The binder covered a patch of β-strands and neighbouring loops on an AA1-like domain-containing protein from Sordariales. This surface mixes nonpolar side chains with charged residues and exposed backbone groups, and it includes the tail of the sequence shown.

Target sequence: MHFTTFLLSSLVGICAAASSSTCTPDSYKNITSFILREYEIETIGSDSRLRGTLSVENPGTGDIYKLDRIGISVGGGVWSVCVAGRDAPLPSELVRCQYLIERRSKRIGFRFQWYCDSLLFDATVIGDLPTEICVAKTPATADGVTQTCSLPAEQKEVLLSVENIYWEEVGQTE

Starting binder, a 69-residue minibinder: DDEELKVLAELAYELFQREHERLKRKGPTRSDFRRLREYYYRVRDAVVESPEAFRKAAAELRAFARSLD

Predicted complex (target, then binder):
């Protein structure tokens, strides 16, 4: 529940709109980047199984999409569907989340669709990853983690350039 | 198992996208799309609960989508 604009009257008790009471194409016209705020890849056992923790902020809604400890598909040019972490559900308005991680070429991409009222927004974003810092775990953790890779502290926030963004109004008024 | 969860999440997304595209072609109301999304969120939440919860939620989404035919 967030502050509403009715300082003179009242408010509350109404299912308030999220970060904005205005869901218009104008509010999203100038979105040029999303922000990757967390990036961590764990290696389980030998280098054959990877898990990732990722967080991406949508500047249009203020939402943070957190993907947590789920098998990561890397390479191959195939977009994979995001799976929410058990402790961090995806926002209810987000209806499409796909990711592409190419660690050798240091590229990361996301594809998101989200609703704001009856407007359905779609964005594809791509960014360049800094060189990862990897730390071996010897002995392996109780969970079997043998290596953790993350971004340097001074480069933890990665701008994900919007390759395209568009919207459509979905559904007819009654 | 992480791989199983990923498979179910992919199935949830594919089910929703298919029914959403079908619905778009029928000229439905904004309320119909909102309700379809609500059913999808339940399928998505069920992915991390159990296969039984997933199947039940997916069946409910399909039944709702057919009720709009």
């Amino acid at each position: 529940m967030h502050f509403t604009t009715f300082l003179l009257s009242s408010l509350v008790g109404i299912c308030a709109a999220a970060s904005s009471s205005t869901c218009t194409p104008d509010s999203y016209k100038n979105i040029t980047s999303f922000i990757l705020r967390e990036y961590e890849i764990e290696t389980i056992g030998s280098d054959s199984r990877l898990r990732g923790t990722l967080s991406v902020e949508n500047p249009g809604t203020g939402d943070i999409y957190k993907l947590d400890r789920i098998g990561i598909s890397v390479g191959g040019g195939v977009w994979s569907v995001c799976v929410a972490g058990r402790d961090a559900p995806l926002p209810s308005e987000l209806v499409r989340c796909q990711y592409l991680i190419e660690r050798r070429s240091k590229r990361i991409g996301f594809r998101f669709q989200w609703y704001c009222d009856s407007l359905l927004f779609d964005a594809t974003v791509i960014g360049d990853l800094p060189t990862e810092i990897c730390v071996a775990k010897t002995p392996a953790t109780a969970d079997g983690v043998t290596q953790t890779c993350s971004l340097p502290a001074e480069q933890k926030e990665v701008l994900l350039s919007v390759e395209n963004i568009y919207w459509e109004e979905v559904g007819q008024t009654e | 198992d992480d791989e199983e969860l990923k498979v179910l999440a992919e199935l949830a997304y594919e089910l929703f996208q298919r029914e959403h595209e079908r619905l778009k072609r029928k000229g439905p109301t904004r309320s119909d799309f909102r309700r379809l999304r609500e059913y999808y969120y339940r399928v998505r939440d069920a992915v991390v609960e159990s296969p039984e919860a997933f199947r039940k939620a997916a069946a409910e989404l399909r039944a709702f989508a057919r009720s709009l035919d």

The binder's first helix lay across target V81, V83 and R96. Its second helix reached target V95, Y115 and the loop from L90 to L94, while the turn between the helices met the tail around target Q172. All structures and outcomes here were computed, and none has been tested experimentally. Each variant made one or two swaps in the incumbent, the best binder up to that point, and was compared with it.

## Variant 1: R44E

R44E was expected to hurt binding, and the starting design remained the incumbent. Binder R44 had rested against target L90 and hydrogen-bonded to the backbone of P91 and L94. With glutamate there, the binder could not be placed reliably. Arginine can donate hydrogen bonds to backbone carbonyls, whereas glutamate is shorter and would face those oxygens with a negative charge, so the swap probably removed an anchor.

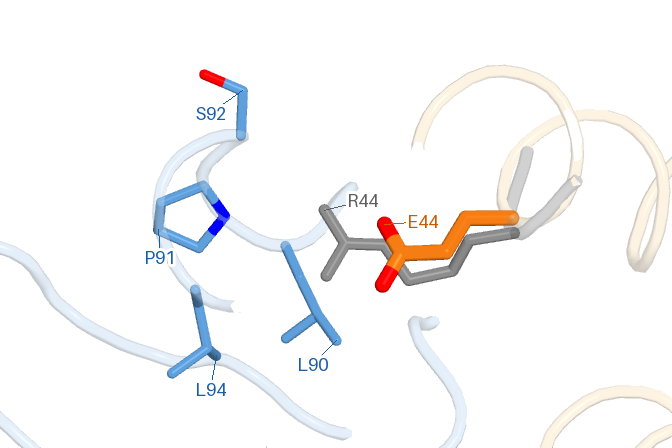
R44E, laid onto the earlier pose, near target L90, P91 and L94, with the old side chain gray, the new one orange and target residues blue. The close-ups each come from a single predicted structure, whose polar contacts are dashed; the text follows the consensus of the predictions, so the two can differ.

## Variant 2: H20Y and R30H

H20Y with R30H left predicted affinity about level, and neither was kept. Binder Y20 gave up histidine's hydrogen bond to target Y115, instead bonding to E168 and touching V170. Binder H30 preserved the contacts with target S118, G171 and Q172, but hydrogen bonds to E169 and the G171 backbone replaced the salt bridge to E169. These exchanges may have roughly cancelled.

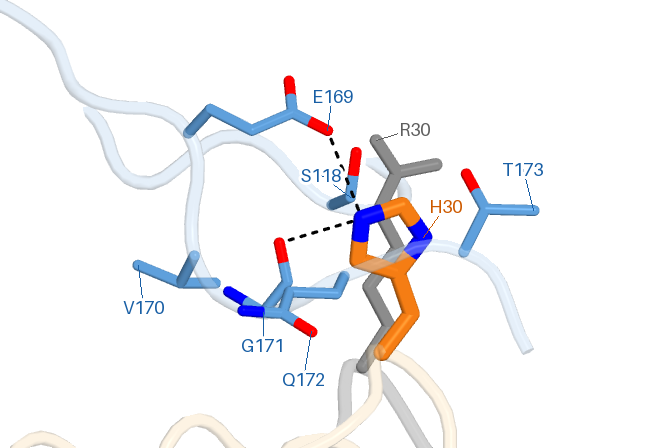
R30H beside target S118, E169, G171 and Q172.

## Variant 3: K6T and H20M

The pairing of K6T and H20M made no appreciable difference in silico, so the incumbent stood. Binder K6 had hydrogen-bonded to target S73 and S80, while the shorter threonine only grazed V81 and V83. Binder M20 lost the bond to target Y115 and merely brushed it and V170. The lost bonds seemed dispensable, although new contacts from binder Y13 and R37 may have compensated.

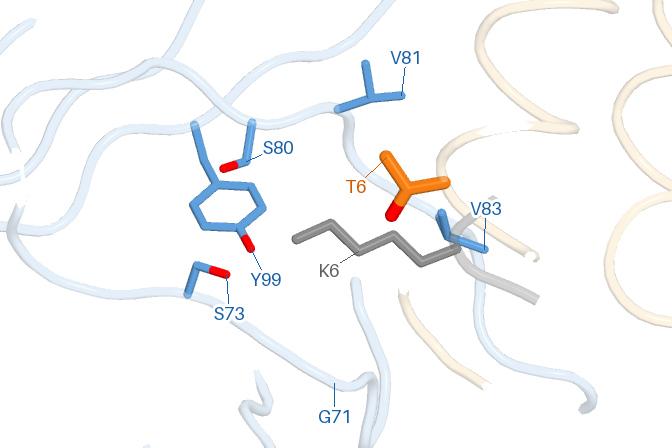
K6T among target S73, S80, V81 and V83.

## Variant 4: Y13L

Predicted affinity increased with Y13L, which became the incumbent. Binder Y13 had lain against target V81 and R96 and hydrogen-bonded to R96. Leucine kept the packing without the bond. Elsewhere, binder Y40 gained a hydrogen bond to the target V95 backbone, while binder K6 and Q17 lost theirs to target S73 and Q113. A compact nonpolar side chain may sit more easily against valine and the aliphatic stem of arginine, though the contacts alone did not establish that.

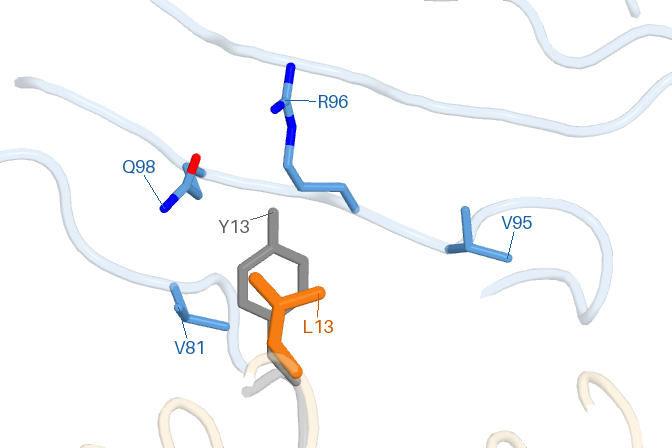
Y13L against target V81, R96 and Q98.

## Variant 5: R30K and Y41A

Together, R30K and Y41A were predicted to boost binding greatly, and both were carried forward. Binder K30 reproduced arginine's salt bridge to target E169, its packing with S118, G171 and Q172, and its backbone-to-backbone bond with Q172. Binder A41 still touched target S92, as the tyrosine had. Such similar contacts did not explain so large a gain. Less bulk may have let the second helix settle better, but neither swap was tested alone.

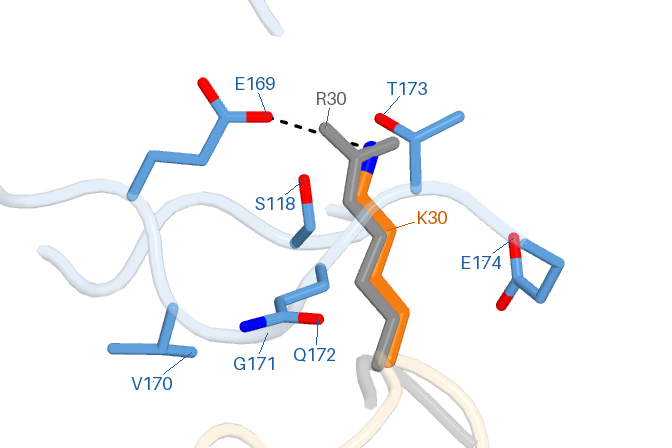
R30K beside target S118, E169, G171 and Q172.

## Variant 6: R37V

R37V was expected neither to help nor to hurt, and it was not adopted. Like arginine, valine at binder position 37 nestled against target V95 and Y115. This suggested that the arginine contributed mainly through its nonpolar stem and that its charge was optional.

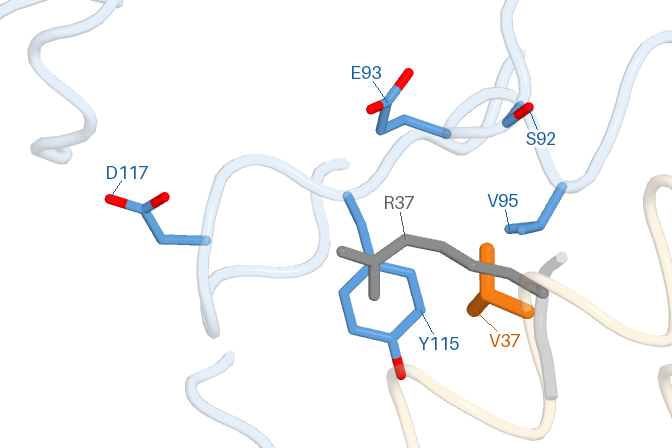
R37V next to target V95 and Y115.

## Variant 7: Q17E and R37K

The variant carrying Q17E and R37K underperformed in silico and was set aside. Binder E17, like the glutamine before it, only skimmed target R96, forming no salt bridge despite the opposite charges. Binder K37 kept target Y115 but left V95 for S92 and E93. Losing V95 is a plausible cause, since the tolerated valine had retained it, but the new charge at position 17 could also have contributed.

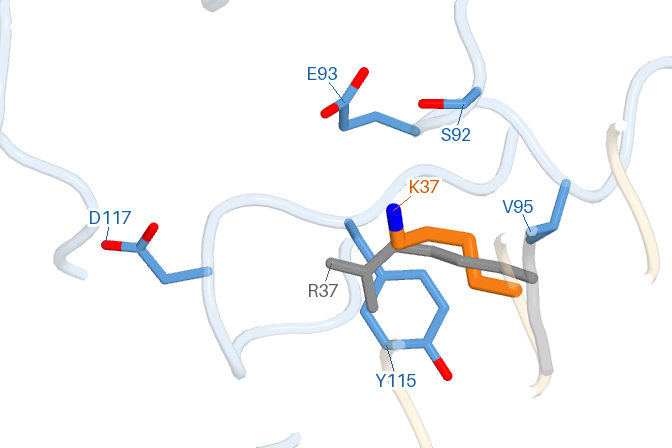
R37K among target S92, E93, V95 and Y115.

## Variant 8: R37V and R44K

Predicted affinity held steady when R37V was combined with R44K, leaving the incumbent in place. Binder V37 again met target V95 and Y115. Binder K44 kept the hydrogen bonds to the backbone of target P91 and L94, but lost arginine's packing and backbone bond with L90. Because R37V alone had been neutral, lysine appeared to be an adequate substitute. Unlike glutamate, it offers this loop a long, positively charged donor.

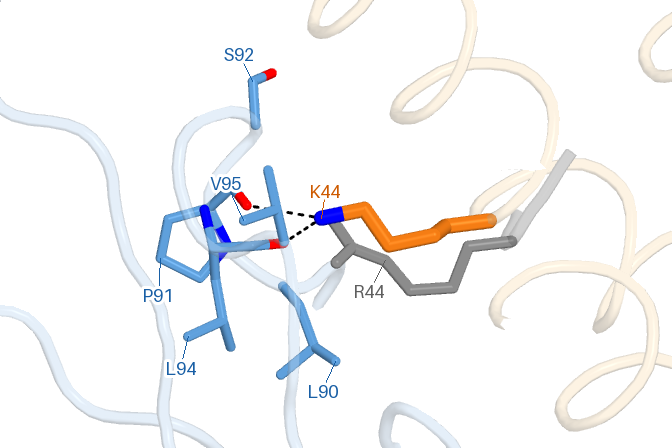
R44K at the target loop containing L90, P91 and L94.

## Variant 9: L13Y and Y40W

L13Y plus Y40W performed on a par with the incumbent in silico and went no further. Binder Y13 recovered its hydrogen bond to target R96 while covering V81, R96 and Q98, as leucine had. Binder W40 stayed on target V95 and added a bond to the L94 backbone. The extra bonds brought no net benefit. Tryptophan may have offset a cost of restoring tyrosine, or leucine's advantage may have faded in this background.

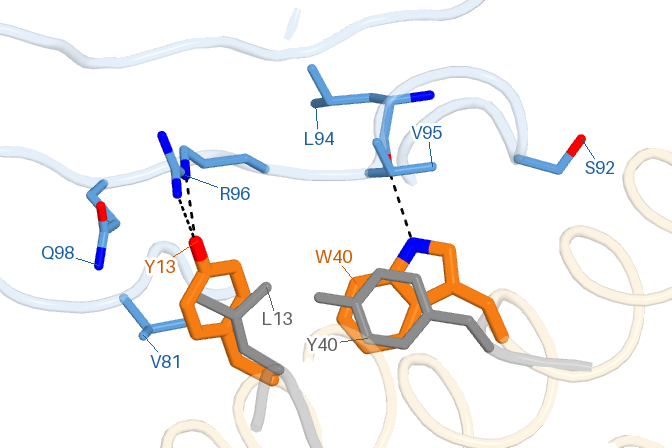
L13Y and Y40W near target V81, L94, V95, R96 and Q98.

## Variant 10: F16M and R44V

F16M with R44V was predicted to diminish binding severely, and both were dropped. Binder F16 had leaned on target V95, and binder R44 had held the backbone of target L90, P91 and L94. The variant had no dependable placement, so its contacts could not be read. Valine's side chain cannot donate hydrogen bonds, which fits the pattern of arginine, lysine and glutamate at position 44. Losing the aromatic ring at 16 may also have mattered.

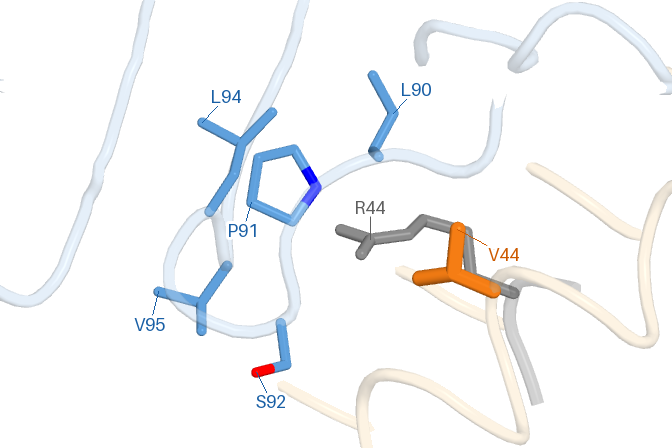
R44V, laid onto the earlier pose, near target L90, P91 and L94.

## Variant 11: K6L

With K6L, predicted affinity hardly moved, and lysine stayed. By this stage binder K6 had no persistent partner on the target, and leucine found none either. Neighbouring binder L5 picked up target V83, to no evident advantage. Position 6 appeared to be peripheral.

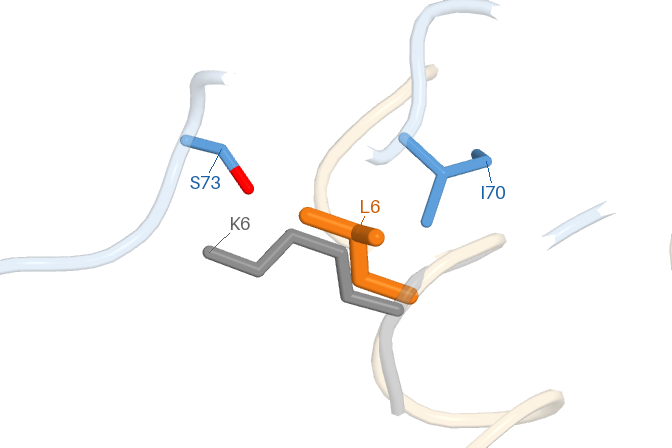
K6L near target I70 and S73.

## Variant 12: S31Y

S31Y was predicted to leave binding essentially unchanged and was not retained. Binder S31 had just reached target E174, and the larger tyrosine made no lasting contact. Meanwhile, binder K30 moved its salt bridge from target E169 to D117 and stopped packing against G171 and Q172. The lysine could apparently use either acidic partner.

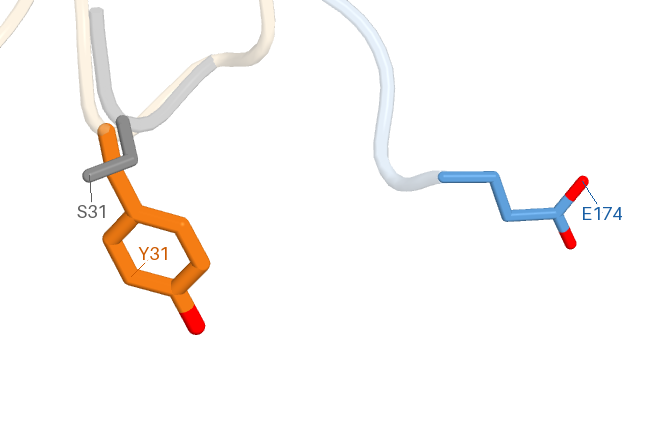
S31Y near target E174.

## Variant 13: Y40F and V48S

Y40F and V48S together matched the incumbent in silico without displacing it. Binder F40 covered target V95 as tyrosine had, suggesting that the hydroxyl was unnecessary. At binder position 48, a glancing contact with target V83 and A84 became an equally faint one with R69. Binder Q17 gained hydrogen bonds to target R96 and Q113, with no overall benefit.

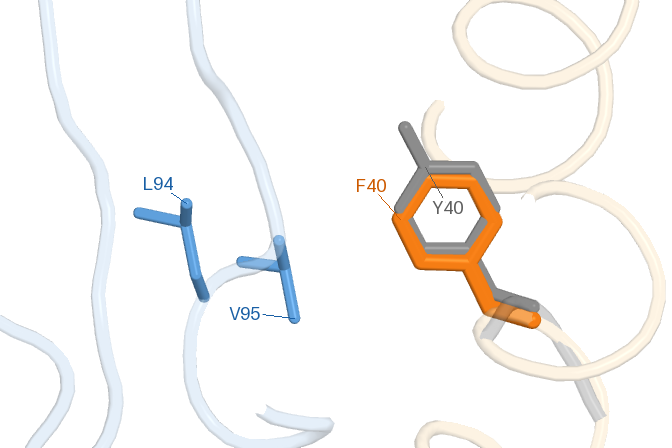
Y40F beside target L94 and V95.

## Variant 14: L5I and P28Q

The combination of L5I and P28Q was expected to help, and it became the incumbent. Binder I5 kept leucine's contact with target R69 and added V83. Binder Q28 kept proline's backbone bond to target Q172. Binder E10 also gained a hydrogen bond to the target V81 backbone, and binder K30 packed against target E169. Better seating of the first helix or a less constrained turn could have been responsible. The V83 contact alone seemed insufficient, having appeared without benefit under K6L.

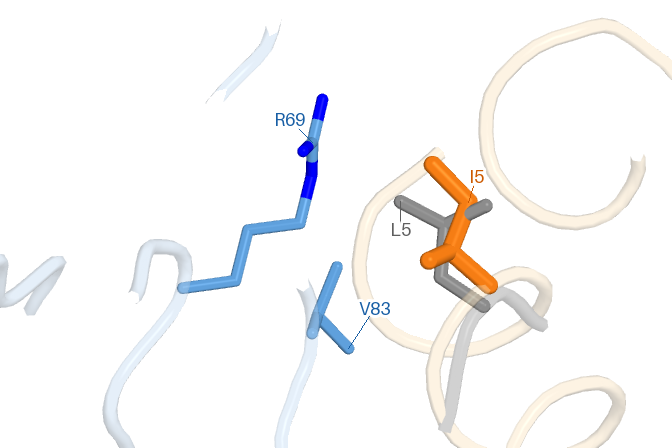
L5I against target R69 and V83.

## Variant 15: I5E and R37Y

Predicted affinity decreased sharply with I5E and R37Y, and the incumbent stayed. Binder E5 lost isoleucine's contacts with target R69 and V83, forming no salt bridge to the arginine. Binder Y37 retained target V95 but lost Y115 and a bond to the D117 backbone. Binder K6, E10 and K24 shed contacts too. A charge on a nonpolar spot, a bulky ring where valine had fitted, or both may have unseated the binder.

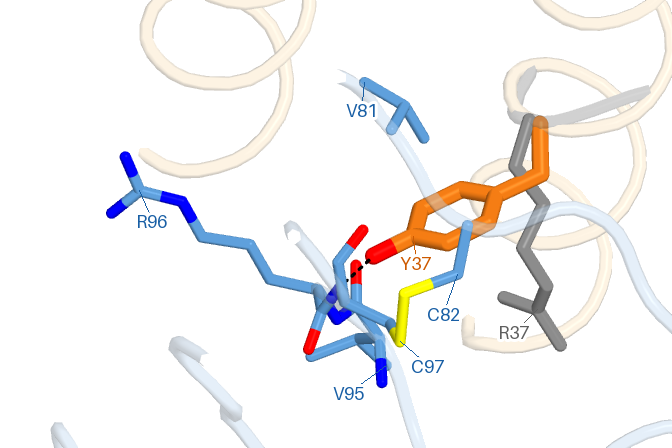
R37Y, with the old binder laid onto the new pose, near target V81, V95 and R96.

## The resulting design

The best design was variant 14, carrying L5I, Y13L, P28Q, R30K and Y41A. It far outperformed the starting binder in silico, and its interface was predicted with confidence.

Final sequence: DDEEIKVLAELALELFQREHERLKRKGQTKSDFRRLREYYARVRDAVVESPEAFRKAAAELRAFARSLD

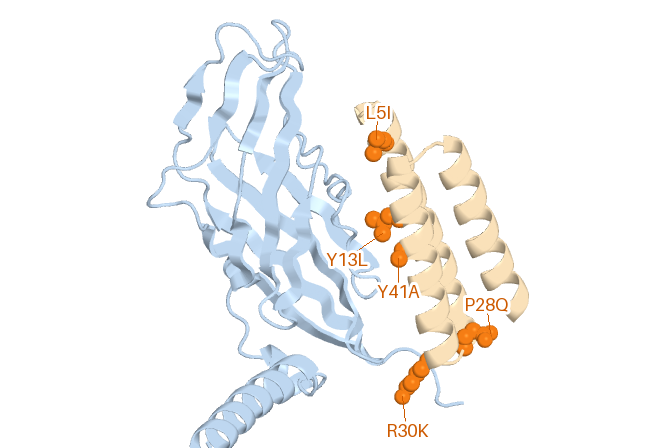
The final complex, with the target pale blue, the binder pale orange and side chains that differ from the start as orange spheres.

The predictions favored a long, positive hydrogen-bond donor, arginine or lysine, at binder position 44, facing the backbone of target P91 and L94. They also favored nonpolar cover for the target's valines: isoleucine at binder 5 on V83, leucine at 13 on V81, and aromatic rings at 16 and 40 on V95, although position 16 was never tested alone. Binder 37 did best with arginine or valine, each touching both target V95 and Y115.

At the target's tail, the favored arrangement had backbone bonds from binder 28 and 30 to Q172, with lysine at 30 near an acidic partner. That lysine arrived together with alanine at binder 41, so the two are best kept as a pair. Binder positions 6, 20, 31 and 48 looked permissive, and extra hydrogen bonds often brought no predicted gain. The predictions argued against glutamate at binder 44 and, on evidence from paired swaps only, against valine at 44, methionine at 16, glutamate at 5 or 17, and lysine or tyrosine at 37.